Antibody substitutions against an A/G-specific adenine glycosylase

The target is A/G-specific adenine glycosylase from Actinomycetes, possibly a single domain of it: MRGLLLAVLRDAPGPVPHQRLDQVWHDDVQRARALAGLVTDGLVEPVGEESFRLAGDGPPVPLPRP

The starting antibody Fv, numbered sequentially along each chain: VH: QVQLQESGPGLVKPSETLSLTCTVSGGSKYFFVYVWGWIRQPPGKGLEWIGSIGHGGRTNYNPSLKSRVTISVDTSKNQFSLKMNSMTAADTAVYYCARGRIYRGSRRRRGYEFSFDYWGQGTLVTVSS VL: QSALTQPPSVSGAPGQRVAISCTGSSANIGAGNYVHWYQQLPRTAPKLLIYGNSYRVSGVPDRFSGSQSGTSASLVITGLQPEDEADYFCQSWDSSLNAAVFGTGTKVTVL

This is the structural model for those sequences.
């Protein structure tokens, strides 16, 4: 599960909207738990209110607001 | 836009339990990619972290308050709550709820490291007979 | 008691530079944990100003800057403006207490 989410994020040219991650796995509970675990472990970071990316070294940079 | 709103009684009698709820609107579908915290501020004084709740229901509490604090969450309502037992006059303060953003550095350390990027407006709780 | 130490107050005339120290220990800032800064205008909730030692939140003027060294951090305001009159709090994580700790707070007065 975590590997599927990481693969999408690794291959993307920029922040990935949650709608794209929602398609990775049909079980919403398992997917939400995996994503929250990745963020808690510091491997993934939220960008704005709707997107995610692989974490870099240092604090996340917020997206501009719409 | 993410918004946090505290609700609960403004007046609590000594020795009774404070119960506050924070309602989150406009936030992420993935509630637990963030940590959810309570902070208080006595009138004219500084900020004191009370505790937080995060992924897997993991709670962290201020050691000086831990024996009388419980933080809980209801994700179906986008709400999290504070209960604080045995209130005294020293607990009179403005109580804030806030969203914690987790930082990459946290994976290299024991425990959570976060900043509070959105705050509620605060609610004054007075402890008086 | 777990607080980061800040001066109670600092003051400056418009256009001047003020600096706010935030002194911690080896368990928090000295453990390499980030320092965040909050601005609290009178009768309002705190707002995140600086995160990760030195990164400004979007919309914060570049006259605000943060830095960290050893067990301490600093917030510097250059070109001080009347709207900067507020309370400022630092915050870090304390790895020994497993707790978030705030600084004691600094009132900035614009003369």
């Amino acid at each position: 599960m975590r590997g599927l989410l990481l693969a999408v994020l690794r291959d993307a040219p920029g922040p990935v909207p949650h709608q794209r991650l929602d398609q990775v796995w049909h079980d919403d509970v398992q997917r939400a738990r995996a994503l929250a675990g990745l963020v808690t472990d510091g491997l993934v970071e939220p960008v704005g209110e709707e997107s995610f990316r692989l974490a870099g070294d240092g604090p996340p940079v917020p997206l501009p607001r719409p | 836009q993410v918004q946090l709103q505290e609700s609960g009684p403004g007046l609590v009698k000594p020795s009774e339990t404070l119960s506050l709820t924070c309602t989150v609107s406009g936030g992420s579908k993935y509630f637990f990619v963030y940590v959810w915290g309570w902070i208080r501020q006595p009138p004219g004084k500084g900020l004191e972290w009370i505790g937080s709740i995060g992924h897997g229901g993991r709670t962290n509490y201020n050691p000086s308050l831990k024996s009388r604090v419980t933080i809980s969450v209801d994700t179906s309502k986008n709400q999290f709550s504070l209960k604080m037992n045995s209130m005294t006059a020293a607990d009179t303060a403005v109580y804030y709820c806030a969203r914690g953003r987790i930082y990459r550095g946290s994976r290299r350390r024991r425990g959570y490291e976060f900043s509070f990027d959105y705050w509620g407006q605060g609610t004054l709780v007075t402890v008086s007979s | 008691q777990s607080a980061l130490t800040q001066p109670p107050s600092v003051s400056g005339a418009p256009g001047q530079r003020v600096a706010i120290s935030c002194t911690g220990s080896s368990a928090n800032i000295g453990a390499g944990n980030y320092v965040h800064w909050y601005q609290q205008l009178p009768r309002t909730a705190p707002k995140l100003l600086i995160y990760g030692n030195s990164y400004r939140v979007s919309g914060v003027p570049d006259r605000f800057s943060g830095s960290q060294s050893g067990t301490s951090a600093s917030l510097v305001i250059t070109g001080l403006q009347p709207e900067d009159e507020a309370d400022y709090f630092c915050q870090s994580w304390d790895s020994s207490l497993n707790a978030a700790v705030f600084g004691t707070g600094t009132k900035v007065t614009v003369l």

All structures here are predicted, and every verdict on binding is computed from them rather than measured.

What happens when the starting design takes VH F32E and R110G? The mutant is predicted to bind worse. In CDR-H1, Phe32 grazes target Ala36 and Thr40, while Glu32 only brushes Ala32, Arg33 and Ala36, forming no salt bridge. Position 110 makes no lasting contact either way. Despite small gains elsewhere, VH Tyr34 loses target Pro46, which may contribute to the decline.

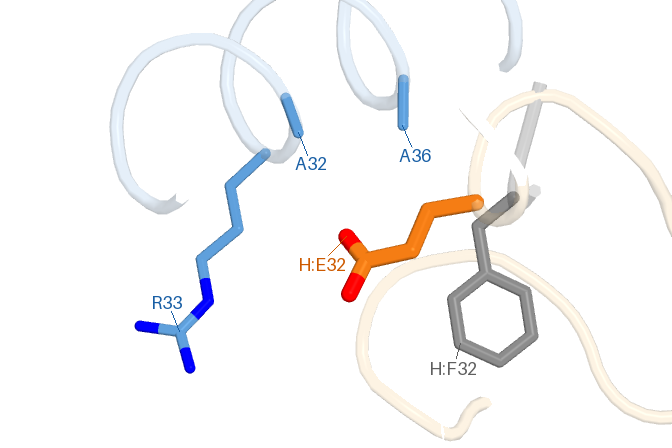
VH F32E near target Ala32, Arg33 and Ala36, with the old side chain gray, the new one orange and target residues blue. The close-ups each come from a single predicted structure, whose polar contacts are dashed; the text follows the consensus of the predictions, so the two can differ.

How do VH S28T and Y34E fare with VL Y51W? Predicted affinity falls sharply, and the complex cannot be modelled reliably. Originally, VH Ser28 skims target Glu49 and VH Tyr34 rests on Pro46. VL Tyr51, a framework residue, lies against target Pro59 and Pro62 and hydrogen-bonds to the Pro60 backbone. Aromatic rings suit prolines, so disturbing both tyrosines is a plausible cause.

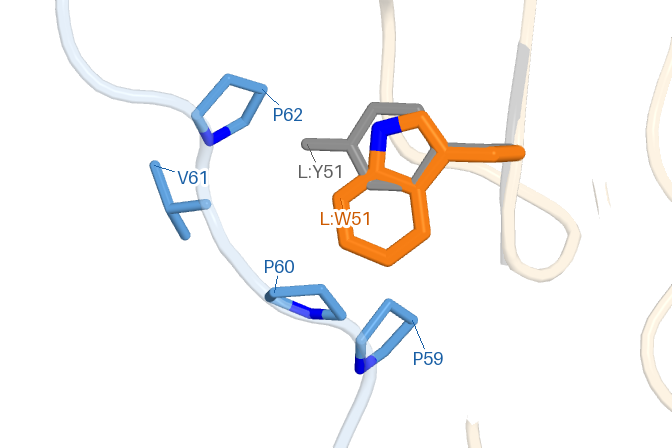
VL Y51W, overlaid on the earlier pose, beside target Pro59, Pro60, Val61 and Pro62.

What is the effect of VH G105L and E113R with VL W93F? The combination is predicted to be beneficial and becomes the working design. None of these CDR-H3 and CDR-L3 positions holds a steady contact with the target before or after. An effect on loop shape is possible, but the contacts do not explain the gain.

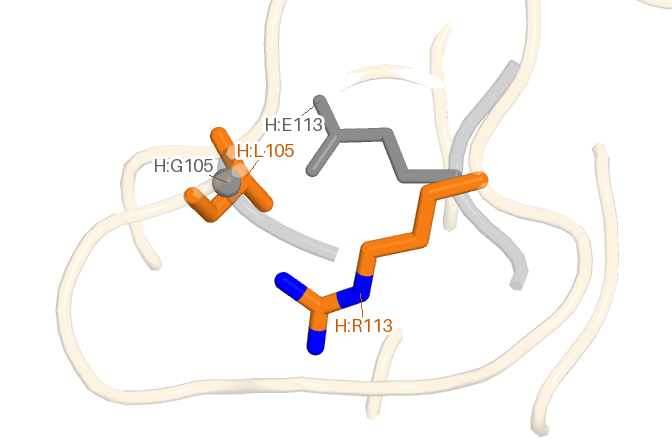
VH G105L and E113R, with no target residue close enough to draw.

What follows from VH Y34H and I102T? The predicted effect is strongly negative, with no dependable binding pose. Tyr34 covers target Pro46, and Ile102 in CDR-H3 lightly meets Val39 and Thr40. Both replacements are smaller and more polar, and probably suit this largely nonpolar patch less well.

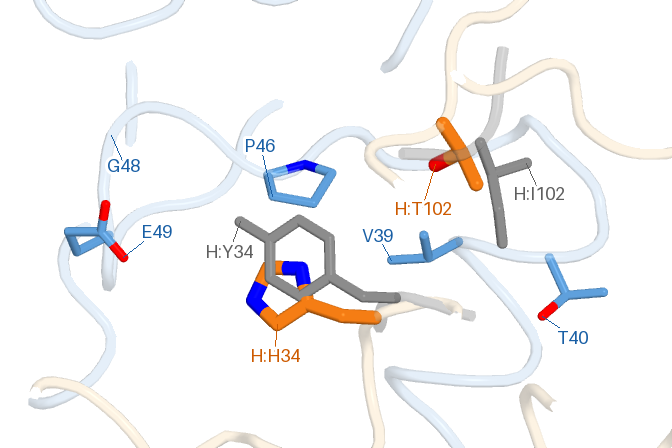
VH Y34H and I102T near target Val39, Thr40, Pro46, Gly48 and Glu49.

How does a mutant with VH H55W and R101A compare? It is computed to be highly unfavorable, and its placement is uncertain. In the working design, His55 of CDR-H2 sits against a target helix at Arg33, Ala36 and Gly37, where tryptophan may be too bulky. Arg101 of CDR-H3 hydrogen-bonds to the target's Pro46 backbone and touches Leu63, a reach alanine lacks.

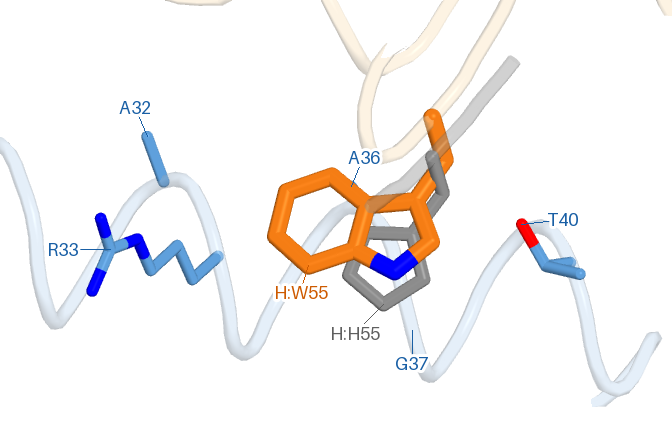
VH H55W beside target Ala32, Arg33, Ala36, Gly37 and Thr40.

And if VH R101A is paired with VH Y118W? Predicted affinity again drops steeply, leaving no trustworthy pose. Tyr118, at the end of CDR-H3, normally meets target Pro66, and a larger ring may fit there poorly. The shared loss of Arg101 suggests that it matters, although R101A is never tested alone.

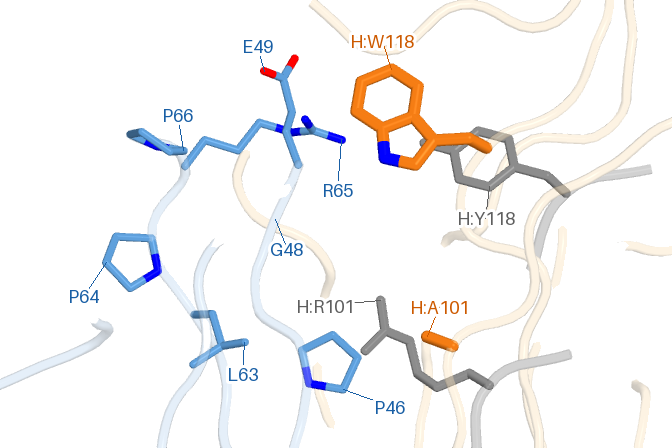
VH Y118W and R101A with target Pro46, Gly48, Glu49 and Leu63 through Pro66.

What do VH F32W and D117E do? This mutant is predicted to bind better and takes over as the working design. Trp32, like the phenylalanine, stays marginal, just reaching target Ala36. In CDR-H3, Asp117 only grazes target Pro66, whereas Glu117 lies against Leu63, perhaps thanks to its extra methylene. The VH Ser28 backbone also gains a hydrogen bond to target Glu49. Neither substitution can be credited separately.

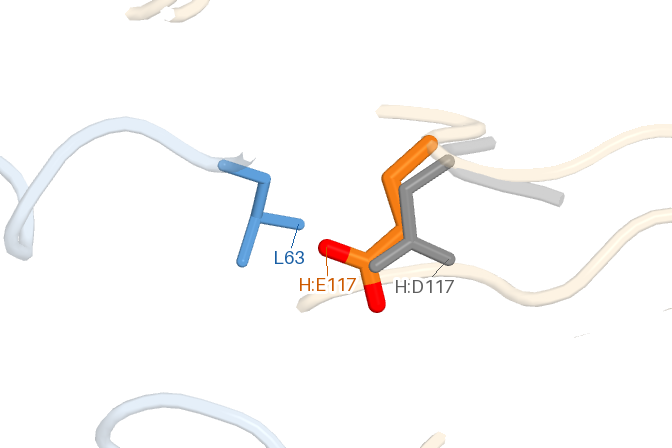
VH D117E beside target Leu63.

Where does VH Y30R with VL Y55F lead? The pair is predicted to be deleterious. Tyr30 of CDR-H1 nestles among target His18, Ala32, Leu35 and Phe52 and hydrogen-bonds to Asp22 and Arg31. Arg30 keeps only His18 and Phe52, turning to a salt bridge with Glu50 and a hydrogen bond to the Glu49 backbone. Its neighbor VH Lys29 loses a salt bridge to target Asp22. In CDR-L2, Phe55 retains the tyrosine's contact with target Pro59 and adds Pro60, so the cost more likely arises around VH position 30.

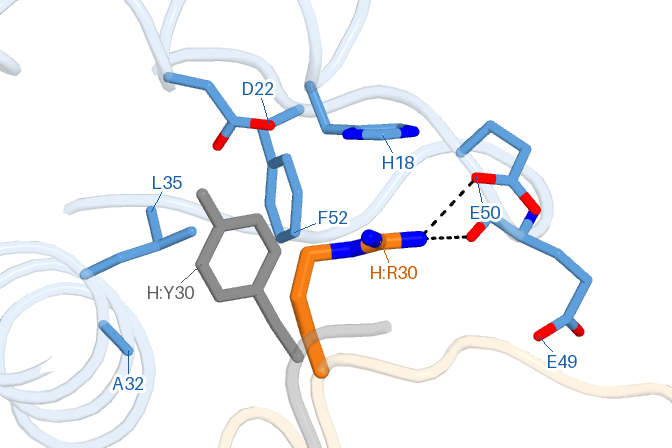
VH Y30R among target His18, Asp22, Ala32, Leu35, Glu49, Glu50 and Phe52.

What comes of VH R99Y and VL Y51G? The predicted effect is severely negative, and no convincing complex emerges. Tyrosine cannot reproduce the salt bridge from Arg99 in CDR-H3 to target Glu49. Glycine removes the VL ring that lies along target Pro59 and Pro62. Either loss could be responsible.

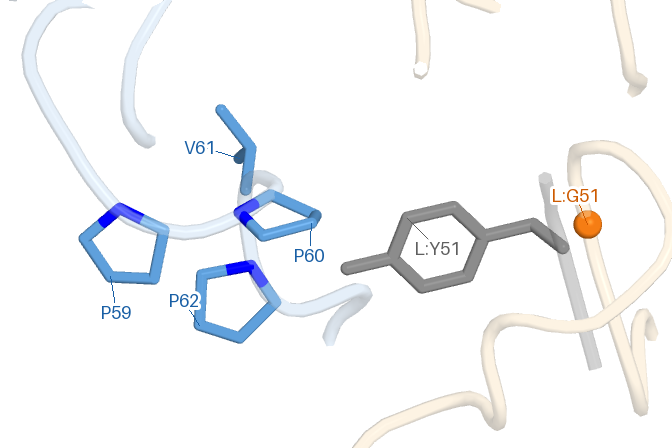
VL Y51G beside target Pro59, Pro60, Val61 and Pro62.

How do VH S28G and Y30K affect binding? The mutant is predicted to bind much worse. Gly28 preserves the backbone hydrogen bond to target Glu49. Lys30 still touches target Leu35 and Phe52 but gives up His18 and Ala32. It forms a salt bridge with Asp22 while VH Lys29 loses its own, and it brings positive charge close to target Arg31. The salt bridge is thus merely traded, which seems poor compensation for the ring.

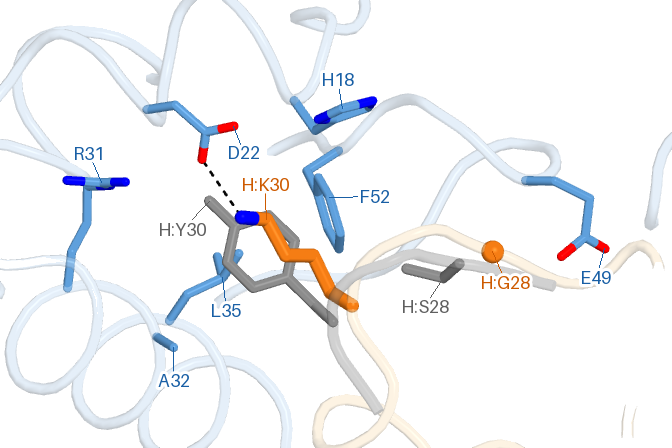
VH Y30K and S28G with target His18, Asp22, Arg31, Ala32, Leu35, Glu49 and Phe52.

What about VH G27R, V33I and Y103M together? Predicted affinity falls a long way. In CDR-H1, Arg27 is as peripheral to target Glu49 as the glycine, and VH Ser28 loses its hydrogen bond there. Ile33 extends valine's contacts with target Val39 and Phe52 to Leu35, Ala36 and Pro46. In CDR-H3, however, Met103 abandons the tyrosine's hold on target Pro59 and Pro60. The losses apparently outweigh the broader hydrophobic contact.

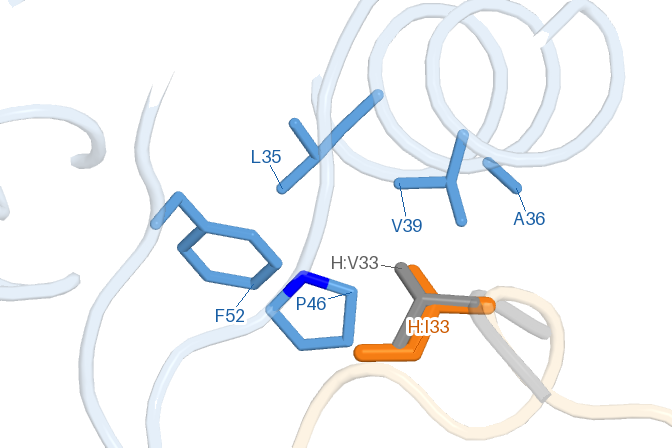
VH V33I among target Leu35, Ala36, Val39, Pro46 and Phe52.

What is the result of VH H55N with VL G52K? They are predicted to be roughly neutral, so the working design stays. Asn55 keeps target Ala36 but releases Arg33 and Gly37. Lys52 in CDR-L2 loses glycine's faint touch on target Pro59, while VL Val57 picks up Leu63. Some of histidine's helix contacts therefore look dispensable.

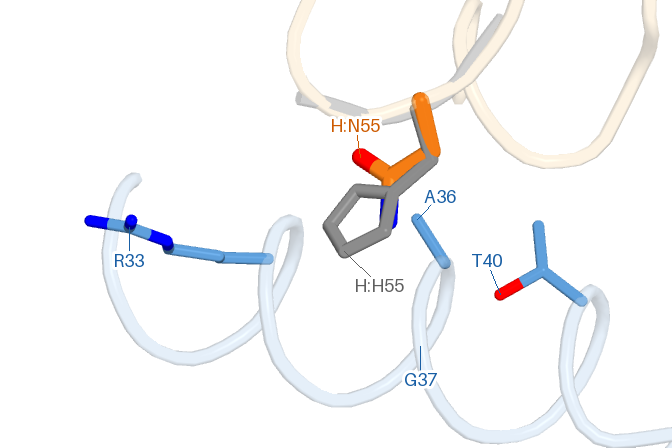
VH H55N beside target Arg33, Ala36, Gly37 and Thr40.

How does the design respond to VH S28D and Y30F? The combination is computed to be very unfavorable. Asp28 loses the backbone hydrogen bond to target Glu49, possibly through repulsion between the acids, and framework VH Val2 also lets go of Glu49. Phe30 keeps target His18 and Phe52 but loses Ala32 and Leu35, and without a hydroxyl it cannot bond to Asp22 or Arg31. All three replacements of Tyr30 are consistent with a site that prefers both ring and hydroxyl.

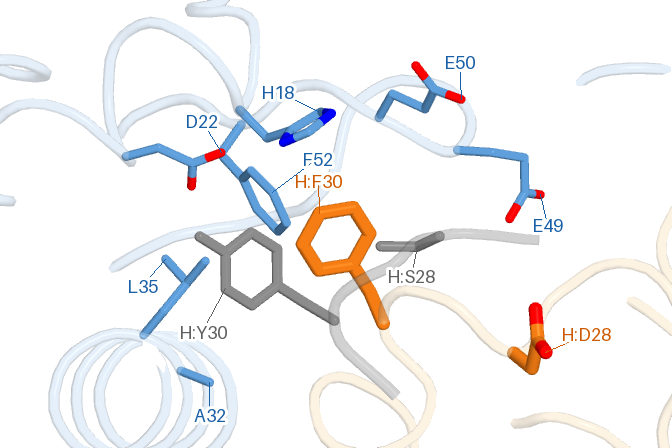
VH Y30F and S28D with target His18, Asp22, Ala32, Leu35, Glu49, Glu50 and Phe52.

What do two lysines, VH G26K and VL Y55K, bring? Their predicted effect is strongly negative, and the binding arrangement becomes doubtful. Gly26 of CDR-H1 sits at the fringe of target Glu49 and may help the loop turn. VL Tyr55 lies on target Pro59, which a flexible, charged chain would probably cover less well than either aromatic ring.

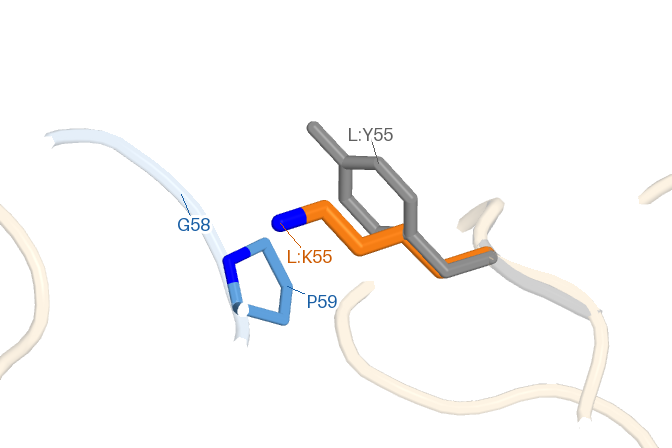
VL Y55K, overlaid on the earlier pose, near target Gly58 and Pro59.

What changes with VH S28R and R104Y? Predicted affinity falls markedly. In CDR-H3, Tyr104 keeps arginine's contact with target Gly42 and adds hydrogen bonds to the Val39 and Thr40 backbones. But Arg28 forfeits the hydrogen bond to target Glu49, and VH Val2, Lys29 and Arg101 lose their packing with Glu49, His18 and Pro46, respectively. Despite some gains elsewhere, the Fv may be seated less well around CDR-H1.

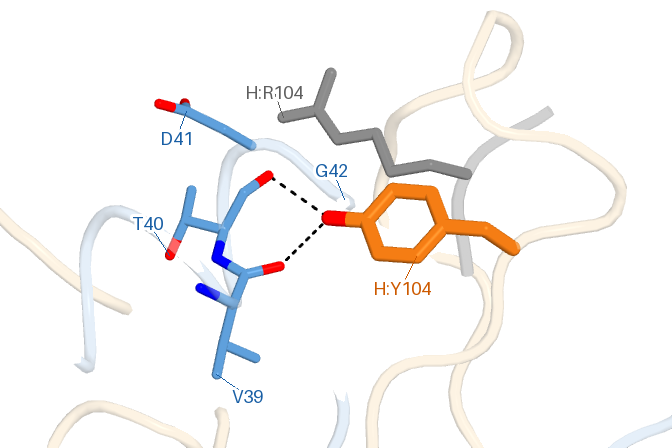
VH R104Y beside target Val39, Thr40, Asp41 and Gly42.

What happens with VH R113E and S115N? Predicted affinity is essentially unchanged, and the working design is retained. Neither CDR-H3 position engages the target steadily in either form. Since this mutant restores the original Glu113, the arginine is probably not essential to the earlier gain.

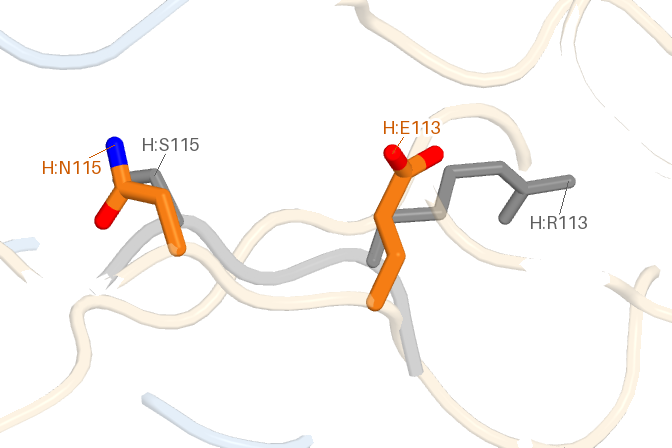
VH R113E and S115N, with no target residue near enough to show.

How do VH K29W and Y103D behave with VL Y55E? The mutant is predicted to bind far worse, with no reliable pose. VH Lys29 touches target His18 and pairs with Asp22, despite the like charge of Arg31 nearby, and tryptophan cannot make that salt bridge. The other substitutions put acids where VH Tyr103 and VL Tyr55 meet target Pro59, likely a poor match for a nonpolar ring.

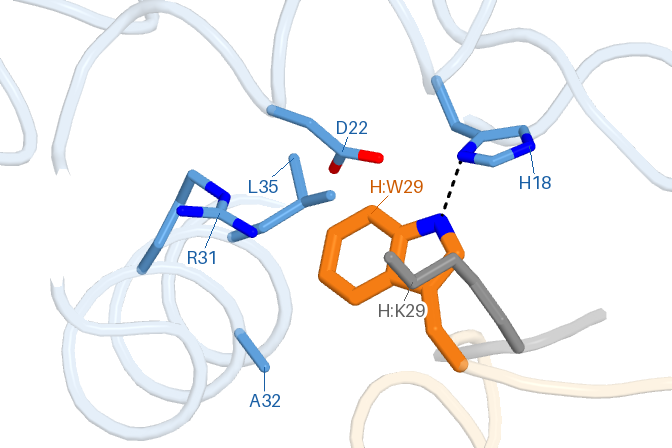
VH K29W near target His18, Asp22, Arg31, Ala32 and Leu35.

The best design overall carries VH F32W, G105L, E113R and D117E with VL W93F, and is predicted to bind better than the start, with a confidently modelled interface: VH: QVQLQESGPGLVKPSETLSLTCTVSGGSKYFWVYVWGWIRQPPGKGLEWIGSIGHGGRTNYNPSLKSRVTISVDTSKNQFSLKMNSMTAADTAVYYCARGRIYRLSRRRRGYRFSFEYWGQGTLVTVSS VL: QSALTQPPSVSGAPGQRVAISCTGSSANIGAGNYVHWYQQLPRTAPKLLIYGNSYRVSGVPDRFSGSQSGTSASLVITGLQPEDEADYFCQSFDSSLNAAVFGTGTKVTVL

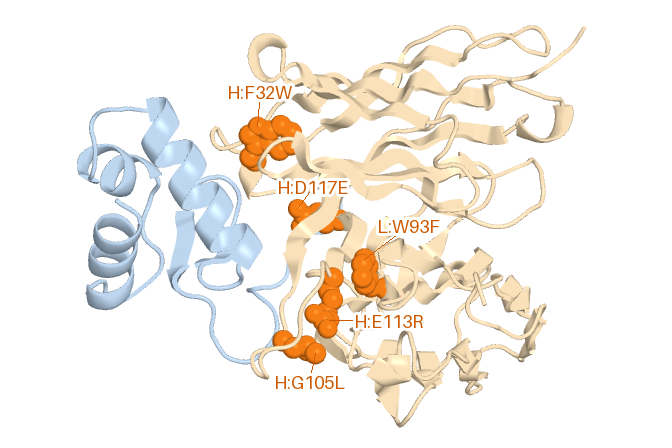
The final complex, with the target pale blue, the binder pale orange and side chains that differ from the start as orange spheres.

Because every mutant combines substitutions, preferences at single positions are inferences. The predictions favor tyrosine at VH 30, with its ring against target His18, Ala32, Leu35 and Phe52 and hydrogen bonds to Asp22 and Arg31. They favor positive VH Lys29 and Arg99 opposite target Asp22 and Glu49, VH Arg101 reaching the Pro46 backbone, and VH Ser28 beside Glu49. The target's prolines appear to want aromatic partners: VH Tyr34 at Pro46, and VH Tyr103 with VL Tyr51 and Tyr55 along Pro59 to Pro62.

The predicted gains come from changes at or beyond the rim, including VH Glu117 against target Leu63, and there seems to be latitude at VH 113 and 115 and for asparagine at VH 55. The predictions argue against replacing the contact tyrosines with charged or small residues, removing Arg99 or Arg101, or accepting new contacts at the expense of those CDR-H1 already makes.